# Fitting an antibody to a lysine-rich loop and its neighboring strands

The site on this TusA family sulfurtransferase poses a mixed chemical problem. A loop rich in lysine and glycine presents positive charges and exposed backbone, while nearby strands carry both hydrophobic and polar side chains. A binder, here an antibody Fv, has to cover the greasy surfaces while compensating polar groups for the water they lose.

Target sequence: MLTFVIVFKSISLYFKEPFKYKVKGGKLAFMLHKYDATNEKCPLPLVKMRVILKKMQTNDKCLISIADKGSKNDIPKYLTQAGYPFSSTVSASGIVELLIENR

Starting heavy and light chains: VH: EVHLVESGGALVKPGGSLKLSCAASGFSSHIAGMSWVRQTPDKRLEWVATINSSNGGTYYPDSVKGQFTISRDNAKNTLYLQMSSLKSEDTAMYYCSIELYTDEEYWGQGTSVTVSS VL: DVLMTQTPLSLPVSLGDQASISCKSSQSLLDSNGNNLLEWYLQKPGQSPKLLVYKASNRASGVPDRFSGSGSGTDFTLKISRVEAEDLGTYYCFQNFSDDGAFGGGTKLEIK

All structures and outcomes described here are computed predictions, and none has been measured. Numbering runs sequentially along each chain and follows no antibody scheme. Each mutant is compared with the parent sequence, meaning the best design at that point.

## 1. Heavy-chain Y59→N

Heavy-chain Y59→N is computed to be neutral, so the parent sequence stays. In CDR-H2, the tyrosine lies against target G25 and G26. Asparagine instead hydrogen-bonds to the G25 backbone and touches K27. Contacts elsewhere are both gained and lost, suggesting an even trade.

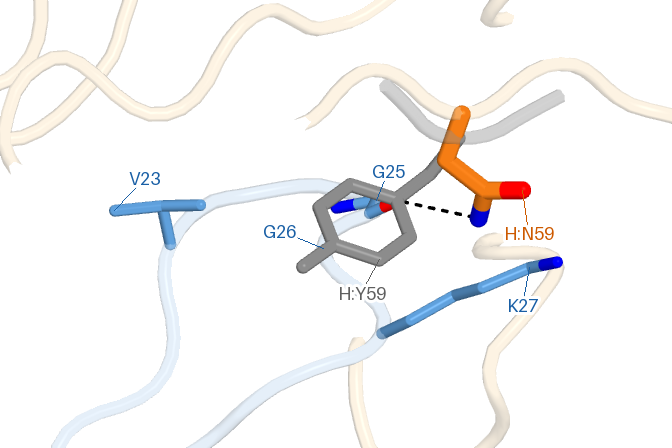
Heavy-chain Y59→N, with the old side chain in gray, the new one in orange, and target V23, G25, G26 and K27 in blue. In every panel, a dashed line is a polar contact in that particular model; some don't hold up in repeat predictions, and the text doesn't count them.

## 2. Heavy-chain S29→H

Heavy-chain S29→H makes little computed difference and is not kept. The CDR-H1 serine only grazes target T89 and E97, whereas histidine rests against E97 and hydrogen-bonds to it. That bond may do little more than replace one to water.

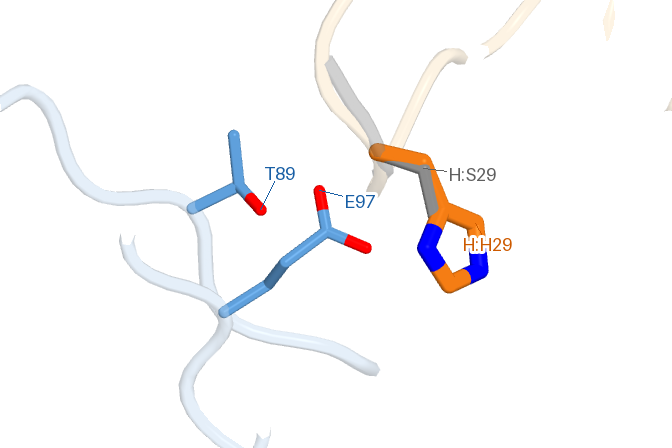
Heavy-chain S29→H beside target T89 and E97.

## 3. Heavy-chain Y101→F

For heavy-chain Y101→F, the computed result is neutral, and tyrosine stays. Either CDR-H3 ring sits against target Y21, F30, L32, L63 and L99, while the backbone bonds to target K34. The hydroxyl appears dispensable on this hydrophobic patch.

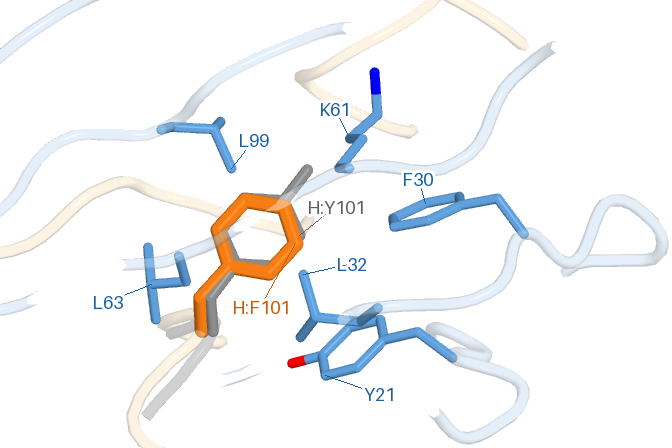
Heavy-chain Y101→F among target Y21, F30, L32, L63 and L99.

## 4. Heavy-chain Y59→Q + E99→Y

Together, heavy-chain Y59→Q + E99→Y are computed to be neutral and are set aside. Glutamine keeps contact with target G25 but loses G26. In CDR-H3, E99 forms a salt bridge with target K24 and bonds to its backbone, while tyrosine merely brushes target Y21 and K22. The contacts do not explain why these losses cost so little.

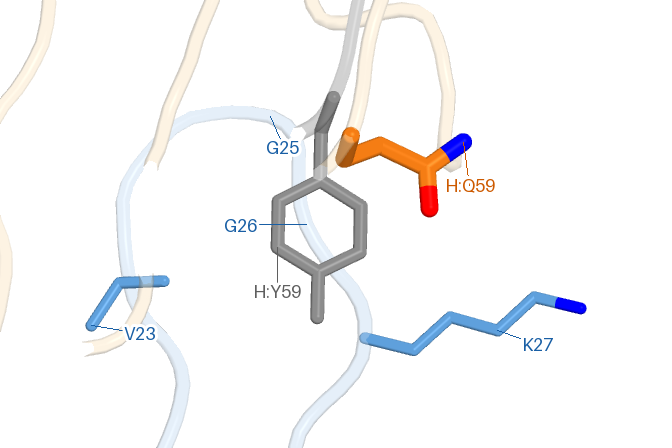
Heavy-chain Y59→Q near target V23, G25, G26 and K27.

## 5. Heavy-chain S35→F + D103→H

Heavy-chain S35→F + D103→H is computed to be strongly unfavorable and is discarded. In the parent sequence, S35 of CDR-H1 just reaches target K24, and D103 of CDR-H3 pairs with target K34. The mutant cannot be placed reliably. Crowding by phenylalanine, loss of the salt bridge, or both could be responsible.

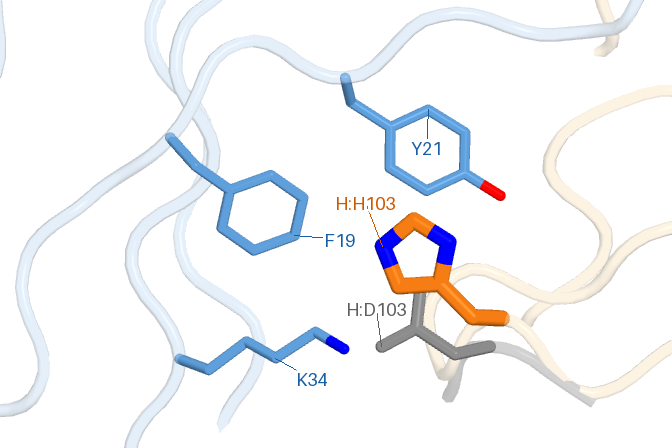
Heavy-chain D103→H laid onto the earlier design's pose, with target F19, Y21 and K34.

## 6. Light-chain N96→G

Light-chain N96→G is computed to be unfavorable, so asparagine stays. This CDR-L3 residue leans on target K22 and K24 and hydrogen-bonds to the backbone of V23 and G25. Glycine retains only a backbone bond to K22, and neighboring light-chain F97 loses its own. Removing the side chain probably loosens the fit around the target loop.

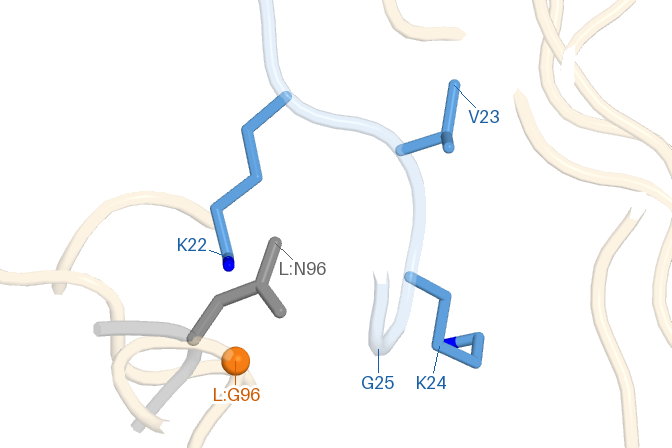
Light-chain N96→G beside target K22, V23, K24 and G25.

## 7. Light-chain S32→D

Light-chain S32→D comes out neutral in the computation and is not adopted. In CDR-L1, a glancing contact with target K20 becomes a salt bridge. The attraction may be offset by the cost of stripping water from both charges.

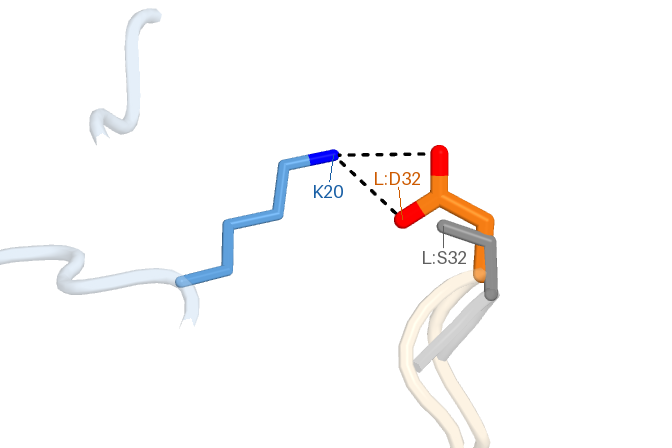
Light-chain S32→D next to target K20.

## 8. Heavy-chain T50→I

The computed effect of heavy-chain T50→I is strongly unfavorable, and threonine is retained. This CDR-H2 residue nestles against target V23 and K24 and hydrogen-bonds to the K24 backbone. No dependable arrangement emerges for the mutant. Isoleucine is larger and lacks a hydroxyl, so it plausibly crowds the loop and leaves a backbone group unpartnered.

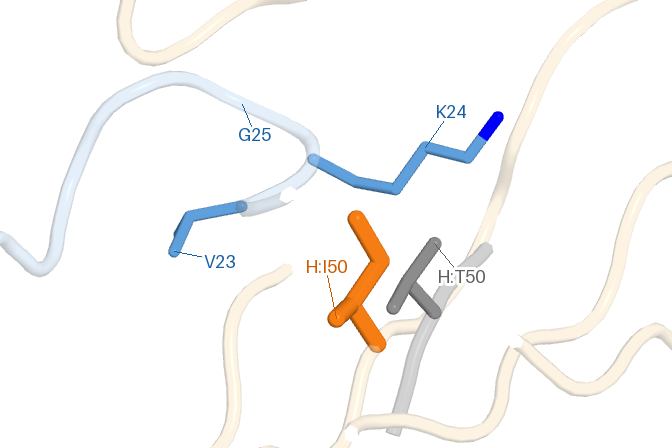
Heavy-chain T50→I with target V23, K24 and G25.

## 9. Heavy-chain N52→D

Heavy-chain N52→D is computed to be favorable and enters the parent sequence. The CDR-H2 asparagine has no consistent target contact, whereas aspartate touches target V23. Meanwhile, heavy-chain L100 loses its backbone bond to target Y21. Negative charge may suit this lysine-rich region, but no new salt bridge appears, and the contacts hardly explain the gain.

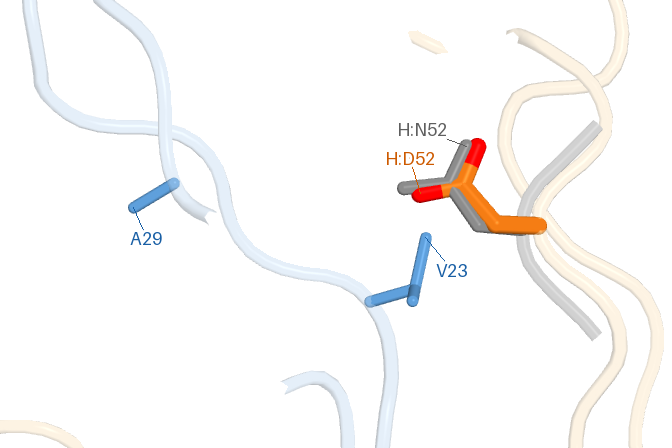
Heavy-chain N52→D near target V23 and A29.

## 10. Heavy-chain Y59→N

With D52 in place, heavy-chain Y59→N is computed to be favorable and is carried forward. Tyrosine's contacts with target G25, G26 and K27 give way to a bond to the G25 backbone and contact with K27. Heavy-chain S97 gains a hydrogen bond to target K24, and heavy-chain L100 recovers its bond to target Y21.

The same mutation is neutral in mutant 1. The two backgrounds differ only at heavy-chain position 52, so its value appears to depend on that CDR-H2 neighbor.

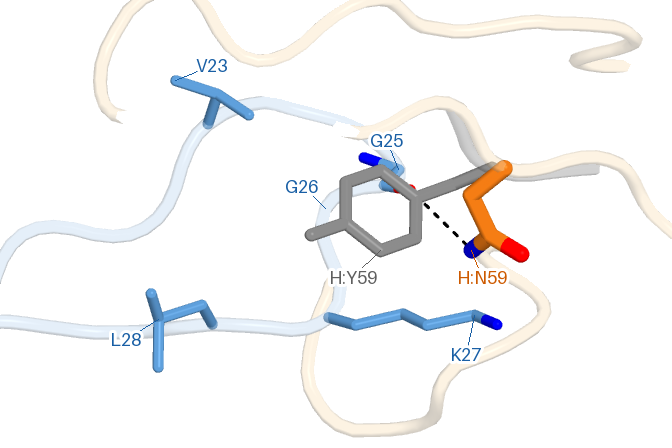
Heavy-chain Y59→N alongside target V23, G25, G26, K27 and L28.

## 11. Heavy-chain E105→D + light-chain N33→E

Heavy-chain E105→D + light-chain N33→E is computed to be favorable, and both mutations join the parent sequence. The shorter CDR-H3 acid preserves the salt bridge with target K24. In CDR-L1, glutamate keeps contact with target K20 and also reaches M31. A better-placed charge or the longer reach could help, but neither mutation is tested alone.

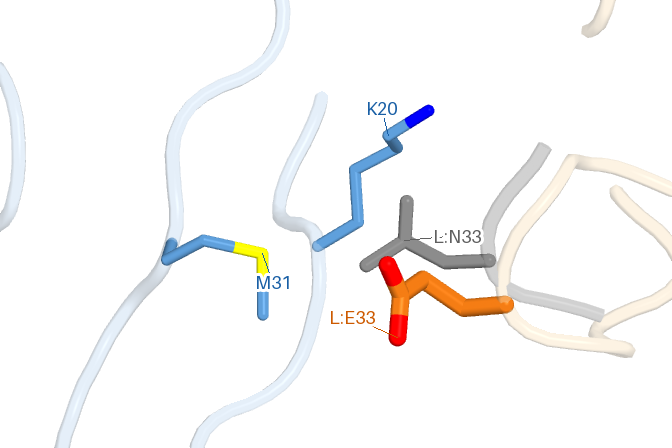
Light-chain N33→E beside target K20 and M31.

## 12. Heavy-chain Y101→I

Heavy-chain Y101→I is computed to be strongly unfavorable and is dropped. Isoleucine still meets target F30 and L32 but loses Y21, L63, L99 and the backbone bond to K34. Since phenylalanine is tolerated here, the patch seems to need the breadth of a ring as well as hydrophobicity.

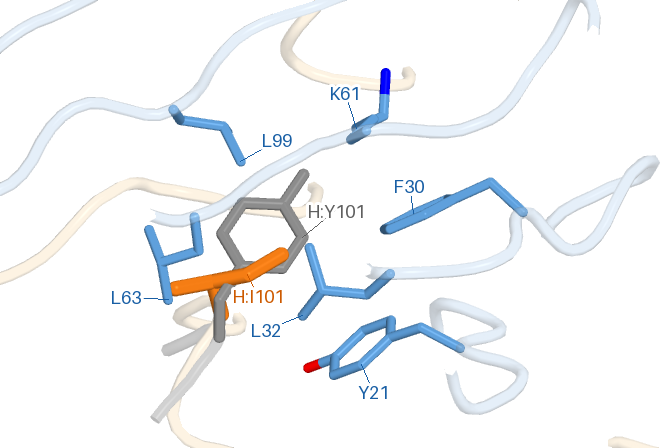
Heavy-chain Y101→I among target Y21, F30, L32, L63 and L99.

## 13. Heavy-chain E99→F + light-chain F94→T

The pair heavy-chain E99→F + light-chain F94→T is computed to be strongly unfavorable, leaving the parent sequence unchanged. Beforehand, E99 bonds to target Y21 and the K24 backbone and touches V23, while F94 of CDR-L3 flanks K24. The mutant has no trustworthy placement. Disrupting that lysine's surroundings is a likely cause, though the blame cannot be divided.

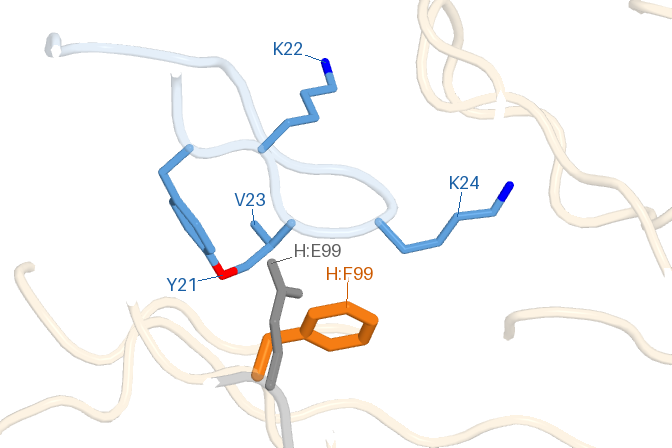
Heavy-chain E99→F with target Y21, K22, V23 and K24.

## 14. Heavy-chain H30→Y

Heavy-chain H30→Y is computed to be strongly unfavorable, so histidine remains. In CDR-H1, it lies across target S87–T89 and E97–L99, hydrogen-bonding to S87 and E97. Tyrosine keeps much of this and reaches target L63, but loses the side-chain bond to E97. Heavy-chain S28 also loses its bond to target T89, and heavy-chain D103 its salt bridge with target K34. The larger ring may shift the wider interface.

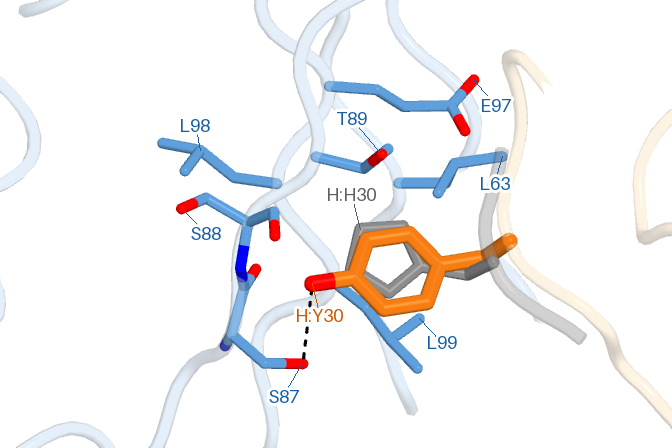
Heavy-chain H30→Y against target L63, S87–T89 and E97–L99.

## 15. Light-chain N96→E

Light-chain N96→E is computed to be neutral and is not kept. Glutamate gives up asparagine's bonds to target K22, V23 and G25 but stays against K24, which gains a salt bridge from light-chain E39. The retained contact and new charge pair may explain why glutamate is tolerated where glycine is not.

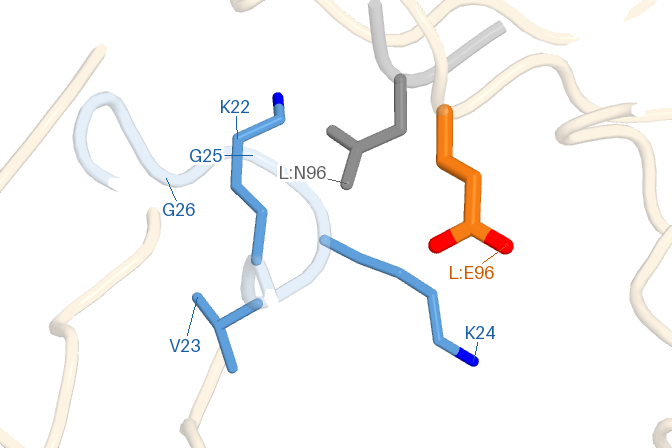
Light-chain N96→E beside target K22 through G26.

## 16. Heavy-chain E99→S + Y101→H

Heavy-chain E99→S + Y101→H is computed to be strongly unfavorable and is rejected. Its placement is too uncertain to assign contacts. Serine may be too short for glutamate's bonds to target Y21 and K24, and histidine too polar for tyrosine's hydrophobic patch, but these effects cannot be separated.

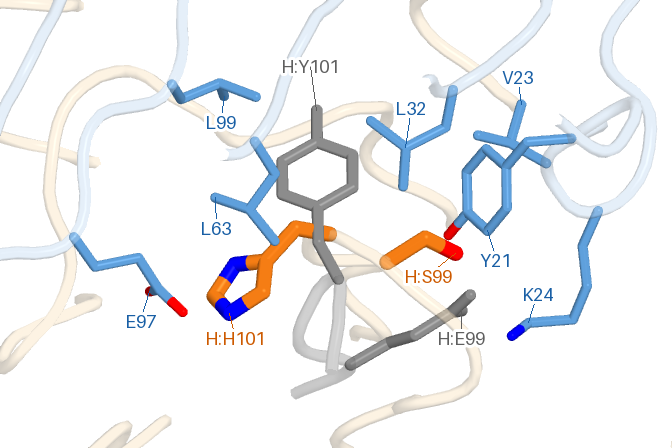
Heavy-chain E99→S + Y101→H with target Y21, V23, K24, L32, L63, E97 and L99.

## What this target wants from a binder

The best design is mutant 11, carrying heavy-chain N52→D + Y59→N + E105→D and light-chain N33→E. It is computed to be far more favorable than the start, with a confidently predicted interface.

Final sequences: VH: EVHLVESGGALVKPGGSLKLSCAASGFSSHIAGMSWVRQTPDKRLEWVATIDSSNGGTNYPDSVKGQFTISRDNAKNTLYLQMSSLKSEDTAMYYCSIELYTDEDYWGQGTSVTVSS VL: DVLMTQTPLSLPVSLGDQASISCKSSQSLLDSEGNNLLEWYLQKPGQSPKLLVYKASNRASGVPDRFSGSGSGTDFTLKISRVEAEDLGTYYCFQNFSDDGAFGGGTKLEIK

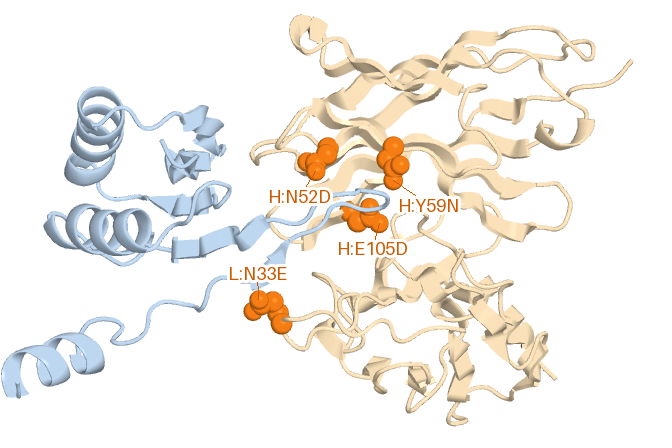
The whole final complex, with the target in pale blue, the binder in pale orange, and side chains that differ from the start as orange spheres.

On the target's strands, the predictions favor tyrosine or phenylalanine at heavy-chain 101 to cover the hydrophobic patch, and histidine at heavy-chain 30 to link target S87 and E97. Around target K24, they favor a small hydrogen-bonding threonine at heavy-chain 50, an acid at heavy-chain 105, and a side chain at light-chain 96 that reaches the lysine. Heavy-chain D52 with N59 suits the same loop, while light-chain E33 is supported only alongside heavy-chain D105.

The predictions argue against isoleucine at heavy-chain 50 or 101, tyrosine at heavy-chain 30, and glycine at light-chain 96. They also suggest that an extra hydrogen bond or salt bridge need not help, and that a neutral mutation is worth revisiting once a neighbor changes.